The target is an HTH LytTR-type domain-containing protein from Emticicia, possibly a single domain of it.

Target sequence: MKQPKIIQKIPREKKIILMESDNNYTIIHLSDGKKLLSGYNLKFYEDRTDNQSFMRLNRSEMINKTFVKLINLDEFSLTLNNGRRVHISRRRMKAFQAWI

Starting nanobody (VHH), numbered sequentially along the chain: QVQLVETGGGLVQAGGSLRLSCAASGRGSSRLAMAWFRQAPGTEREFVALIQPNGISLYADSVKGRFVISRDNDKNMAYLQMNSLKSEDTAIYYCGASNSGVISYRNYLANMDYWGQGTQVTVSS

The predicted pose of the binder on its target:
Amino acid sequence: MKQPKIIQKIPREKKIILMESDNNYTIIHLSDGKKLLSGYNLKFYEDRTDNQSFMRLNRSEMINKTFVKLINLDEFSLTLNNGRRVHISRRRMKAFQAWI
Amino acid sequence: QVQLVETGGGLVQAGGSLRLSCAASGRGSSRLAMAWFRQAPGTEREFVALIQPNGISLYADSVKGRFVISRDNDKNMAYLQMNSLKSEDTAIYYCGASNSGVISYRNYLANMDYWGQGTQVTVSS
């Protein structure tokens, strides 16, 4: 399934760390610290991304497995390489355990 | 000081099952994250499975669907049920434990504060 042009134009050496919901828009966080704003919502991207690399962990955040740094299962959270702490919702925990 | 003792290793035919046990003792042993690692000759010790005090677990990809880690907090025990064993599962299996609930992803070995002596598992074809 084709990705929007905003994704296709990302240089190959830059990777997506996470995608987060911003109302009806999606903020795409890149490995160089830059952010892109997409007119498509997070569900649109969830349906189009590789499930082995990306997983939606809560209502507002879908993360790239490659950028997971720390996991704190007692606190239902993880920390990404950019320092962002992401909550793992109770509904998503079993899927996360199988995926990670 | 925490001590870990593994039991349950042995010889088993491919396709068979074994259950490993790890007994933890000493001050603070009831609050530890517990894990299994394995090491075949000529290789690095590799992560197999981890279980937190709250029962939440993680597995290496190579064992998902075949191995089950569990714990009994009342007895300070961790278990590794190994099913559908393959010859590549042959290794010395080590119990490890960590004081920290925070896990460095892809560096599980460095998280361990305590180690057992290991138990041999040999899978014959």

All structures and binding outcomes here are computed predictions, not measurements.

## Variant 1: position 32

The first substitution is L to F at binder position 32, in CDR1, and the modelled interface improves. Neither side chain keeps a steady contact with the target, so contacts do not explain the gain. The larger ring may help support the binding loops. This variant becomes the reference, the design that later substitutions are made on and compared with.

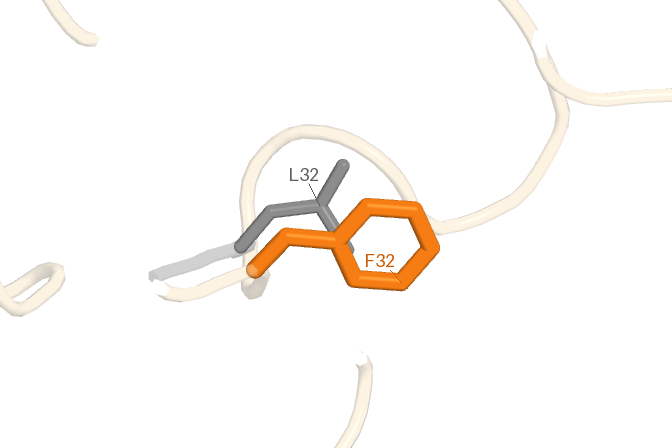
L to F at position 32, with the old side chain gray and the new one orange; target residues, blue in other close-ups, are too distant to be drawn. Here and below, any dashes link polar atoms that lie close in one sampled model; the text counts only contacts that most of the models share.

## Variant 2: positions 52, 53, 101 and 102

This variant combines Q to Y at position 52 and P to S at 53 in CDR2 with G to S at 101 and V to T at 102 in CDR3. The modelled interface improves, and all four are carried forward.

Where Q52 rested only on target L73, Y52 lies along target I71 through D74 and hydrogen-bonds to the I71 backbone. Binder S53 hydrogen-bonds to target D74, which the proline only grazed. Binder S101 and T102 both hydrogen-bond to target N72, and T102 keeps the valine's contact with target L70. Small hydroxyl side chains seem to suit these polar partners, though no single substitution can take the credit.

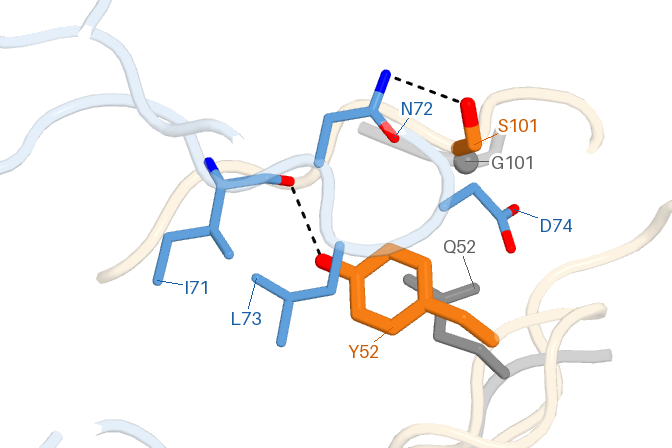
Q to Y at position 52 and G to S at 101, beside target I71, N72, L73 and D74.

## Variant 3: positions 104 and 105

With S to A at position 104 and Y to I at 105, both in CDR3, the modelled interface deteriorates. Binder residue 104 stays peripheral. I105 keeps the tyrosine's contacts with target V68, I71 and I100 and its backbone pairing with target K69, while binder Y52 loses its packing against target I71. Isoleucine may fill this hydrophobic patch less well than a ring, but its effect is not isolated. The reference stands.

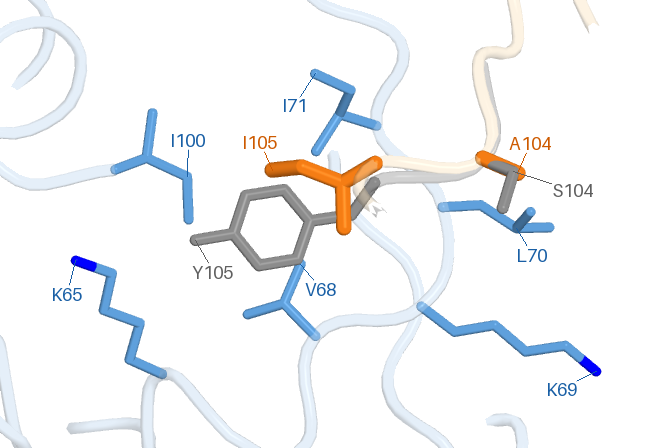
Y to I at position 105 and S to A at 104, near target V68, K69, L70, I71 and I100.

## Variant 4: positions 53 and 103

The substitutions are S to K at position 53 and I to Y at 103. The modelled interface deteriorates, and neither is kept. Binder residue 53 gives up its hydrogen bonds to target D74 and pairs instead with the backbone of target I100, suggesting a shifted pose. Binder Y103 loses the isoleucine's backbone pairing with target I71, and binder S101 lets go of target N72. Either larger side chain could be displacing the loops.

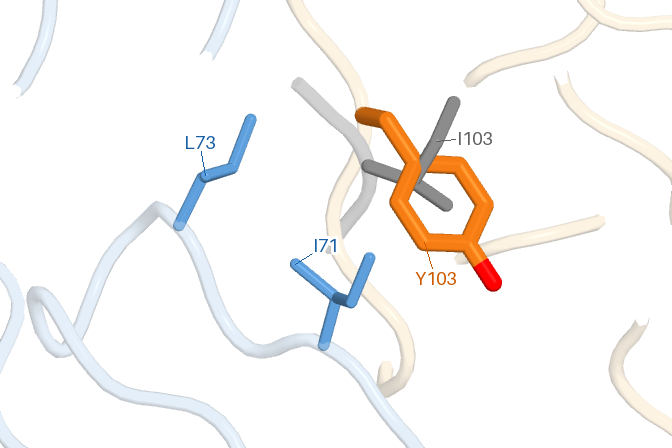
I to Y at position 103 near target I71 and L73, with the old binder laid onto the new pose.

## Variant 5: positions 102, 103, 105 and 106

CDR3 takes T to M at position 102, I to V at 103, Y to W at 105 and R to H at 106. The modelled interface deteriorates sharply, so the reference is retained.

Binder M102 touches target N72 but loses the threonine's hydrogen bond to it. V103 and W105 preserve their backbone pairing, W105 also reaches target K65, and H106 hydrogen-bonds to the target V68 backbone. In CDR2, however, Y52 loses its packing on target I71 and S53 its backbone bond to target D74. The new contacts may come at the cost of how the loops sit together.

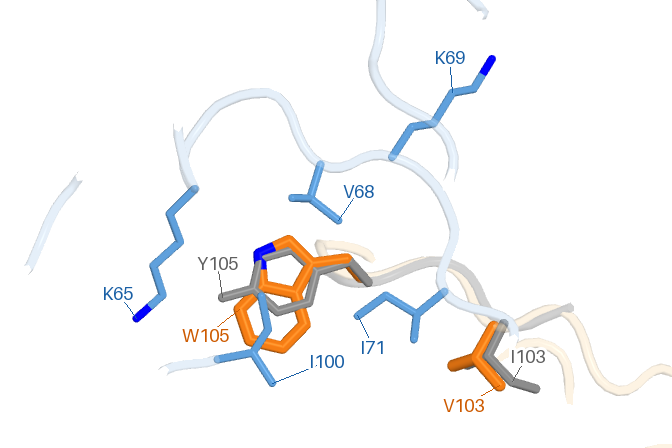
Y to W at position 105 and I to V at 103, near target K65, V68, K69, I71 and I100.

## Variant 6: positions 52, 54, 57 and 108

Here the substitutions are Y to I at position 52, N to I at 54, S to P at 57 and Y to N at 108. The modelled interface deteriorates severely, and the set is dropped. No reliable pose emerges, so new contacts cannot be read. In the reference, binder Y52 and N54 engage target L73 and D74, and the S57 backbone bonds to target Q97. Losing the ring and the amide while constraining the backbone with proline plausibly undermines CDR2.

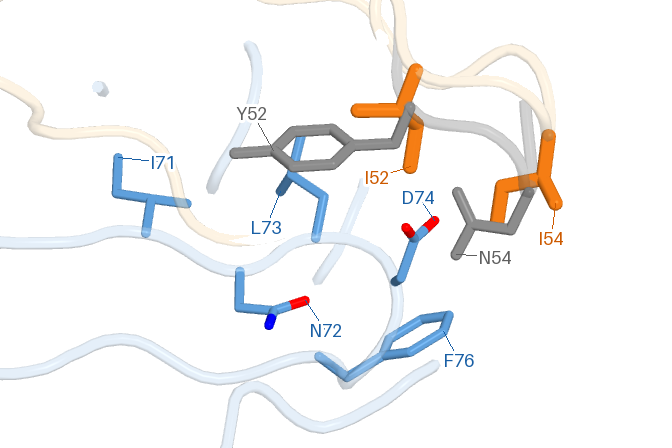
Y to I at position 52 and N to I at 54, with target I71, N72, L73, D74 and F76.

## Variant 7: position 57

On its own, S to V at position 57 makes the modelled interface deteriorate. The backbone hydrogen bond to target Q97 survives, but binder Y52 no longer packs against target I71 and N72, and binder S53 loses its backbone bond to target D74. The branched valine probably alters the shape of CDR2. Serine stays.

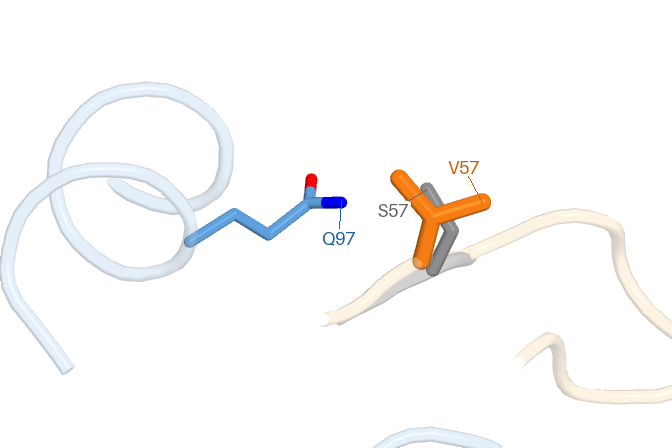
S to V at position 57, beside target Q97.

## Variant 8: positions 52, 56, 58 and 108

Y to G at position 52, I to L at 56, L to V at 58 and Y to N at 108 come together, and the modelled interface deteriorates steeply. None is adopted.

Binder G52 hardly reaches target L73, and the shorter V58 loses its packing against target L73 and Q97. Binder L56 trades target M93 for F96, while residue 108 goes from marginal contact to none that lasts. Binder S53 and N54 lose backbone bonds to target D74, and framework K64 comes close to the like-charged target K65. Stripping bulk from CDR2 is a likely cause.

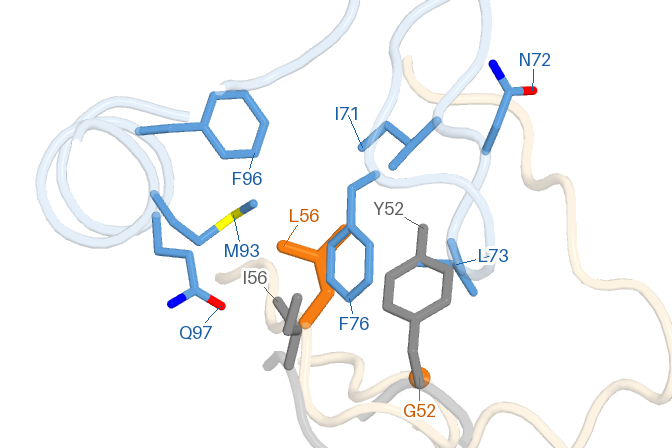
I to L at position 56 and Y to G at 52, with target I71, L73, F76, M93, F96 and Q97.

## Variant 9: positions 52 and 101

Y to F at position 52 with S to G at 101 leaves the modelled interface essentially unchanged. Binder F52 still lies against target N72, L73 and D74 but loses the hydrogen bond and packing with target I71. G101 gives up the serine's bond to target N72. Both hydroxyls therefore look dispensable, at least together, which suggests that the ring matters most at position 52. The reference keeps Y52 and S101.

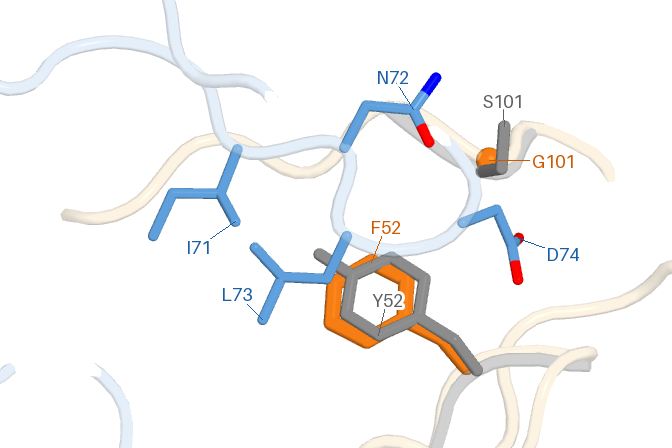
Y to F at position 52 and S to G at 101, beside target I71, N72, L73 and D74.

## Variant 10: positions 33 and 56

After A to V at position 33 and I to L at 56, the modelled interface improves. Binder residue 33, in CDR1, has no lasting target contact in either form. L56 keeps the hydrophobic cluster of target L73, F76 and M93 but leaves Q97, and binder S101 switches its hydrogen bond from target N72 to D74. These small shifts do not clearly explain the gain, which could come from packing within the nanobody. Both substitutions enter the reference.

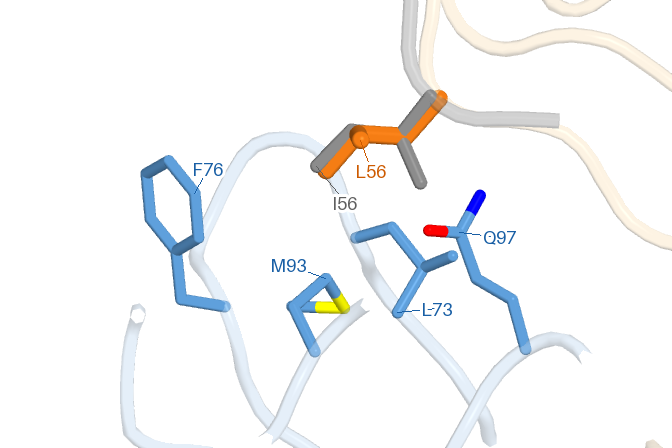
I to L at position 56, against target L73, F76, M93 and Q97.

## Variant 11: positions 104 and 106

The next pair is S to R at position 104 and R to P at 106. The modelled interface improves, making this the new reference.

The long R104 side chain lies against target L70, which serine only brushed. Binder R106 sat near the like-charged target K65, and proline removes that likely repulsion and may stiffen CDR3. Binder L58 gains contact with target Q97 and I100, and S101 returns to target N72. Either substitution could be responsible. Removing the charge is no guarantee, since variant 5 also replaced R106.

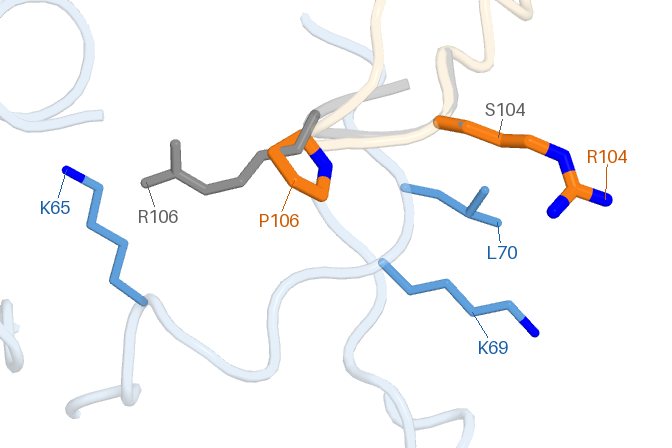
S to R at position 104 and R to P at 106, near target K65, K69 and L70.

## Variant 12: position 105

Y to D at position 105 is the only substitution, and the modelled interface deteriorates drastically, with no dependable pose. The tyrosine covered target V68, I71 and I100. A short, charged aspartate is presumably unable to cover that hydrophobic patch and costly to bury there, despite the target's nearby lysines. Y105 is retained.

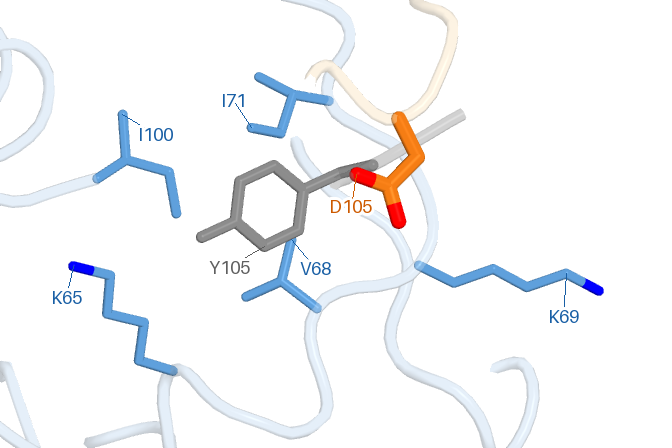
Y to D at position 105, with target K65, V68, K69, I71 and I100.

## Variant 13: positions 103 and 105

I to L at position 103 accompanies Y to D at 105. The modelled interface deteriorates heavily and again has no trustworthy pose. In the reference, these binder positions pair with the backbone of target I71 and K69. Because aspartate alone causes a similar collapse, little can be learned about L103 except that it offers no rescue. Both are discarded.

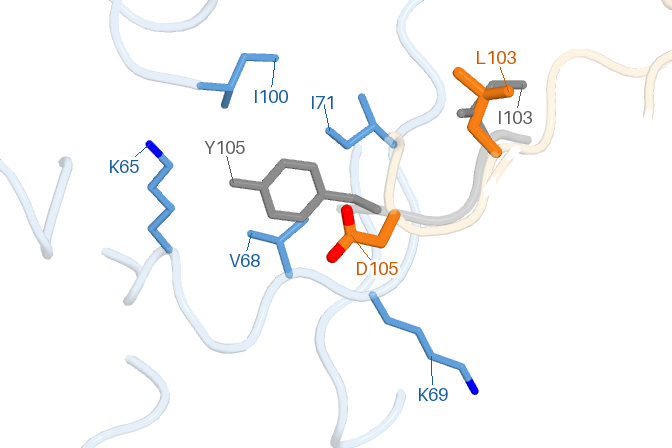
Y to D at position 105 and I to L at 103, with target K65, V68, K69, I71 and I100.

## Variant 14: position 56

Reverting L to I at position 56 leaves the modelled interface about level. Binder I56 contacts target L73, F76 and M93 as leucine does and regains Q97, while binder L58 loses target I71. The cluster appears to accept either isomer, hinting that V33 drove the gain in variant 10, although the background has since changed. L56 remains.

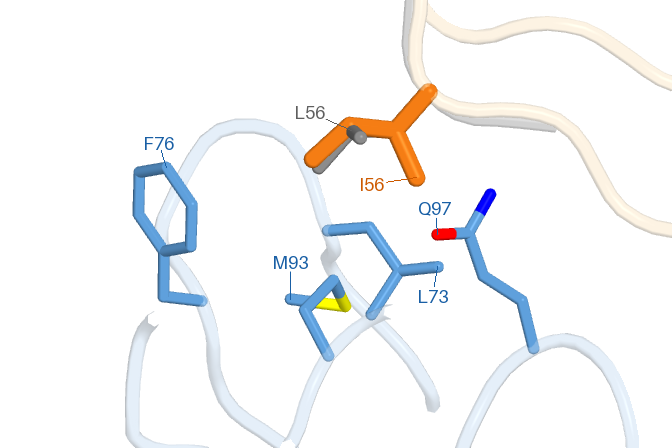
L to I at position 56, against target L73, F76, M93 and Q97.

## Variant 15: positions 52 and 101

With Y to M at position 52 and S to N at 101, the modelled interface deteriorates. Of the tyrosine's partners, binder M52 keeps only target L73. Binder N101 hydrogen-bonds to target D74 instead of N72, N54 loses its bond to the target L73 backbone, and L56 loses target F76. A flexible methionine probably cannot replace the ring's broad face, though N101 may contribute. The reference is unchanged.

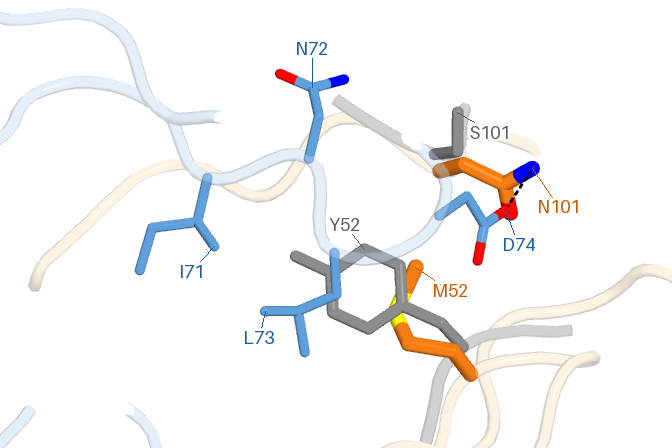
Y to M at position 52 and S to N at 101, beside target I71, N72, L73 and D74.

## Variant 16: position 52

Y to K at position 52 makes the modelled interface deteriorate markedly. Binder K52 forms a salt bridge with target D74 and touches L73, but loses target I71 and N72. Binder S53 and N54 each lose a hydrogen bond to target D74. The charge pair seems a poor exchange for the ring and the surrounding polar network, so tyrosine stays.

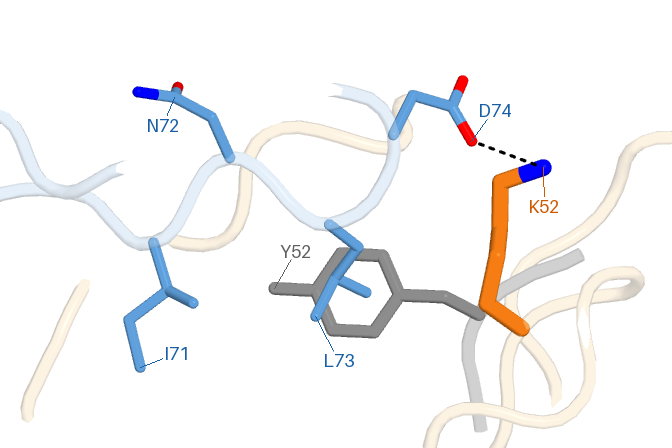
Y to K at position 52, beside target I71, N72, L73 and D74.

## What this target wants

The best design is variant 11, whose modelled interface is confidently predicted and greatly improved over the start.

Final sequence: QVQLVETGGGLVQAGGSLRLSCAASGRGSSRFVMAWFRQAPGTEREFVALIYSNGLSLYADSVKGRFVISRDNDKNMAYLQMNSLKSEDTAIYYCGASNSSTIRYPNYLANMDYWGQGTQVTVSS

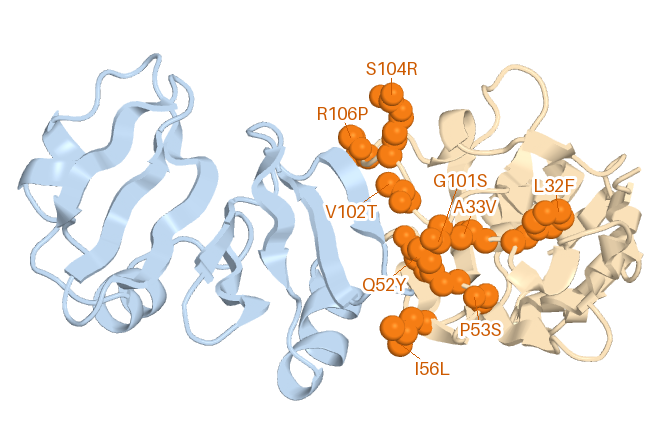
The final complex, with the target pale blue, the binder pale orange and side chains that differ from the start as orange spheres.

The predictions favor a binder that holds the target's K69 to D74 stretch with both CDR2 and CDR3. Binder I103 and Y105 pair backbone to backbone with target I71 and K69, and Y105 also covers target V68, I71 and I100. Position 52 is best served by an aromatic ring, whose hydroxyl appears optional.

Small polar residues are favored around target N72 and D74, namely binder S53, N54, S101 and T102, though glycine at 101 is tolerated alongside F52. Binder position 56 takes leucine or isoleucine against target L73, F76 and M93, with L58 extending the hydrophobic surface. Binder S57 and framework K64 reach the target's helix at Q97 and A98. The predictions also favor R104 with P106 as a pair, and F32 and probably V33 away from the target.

The clearest substitutions to avoid, each predicted to be harmful on its own, are lysine at binder position 52, valine at 57 and aspartate at 105. Other non-aromatic residues at 52, isoleucine or tryptophan at 105, and bulkier residues at 53, 102 or 103 fare poorly only as parts of combinations, so those warnings are less certain.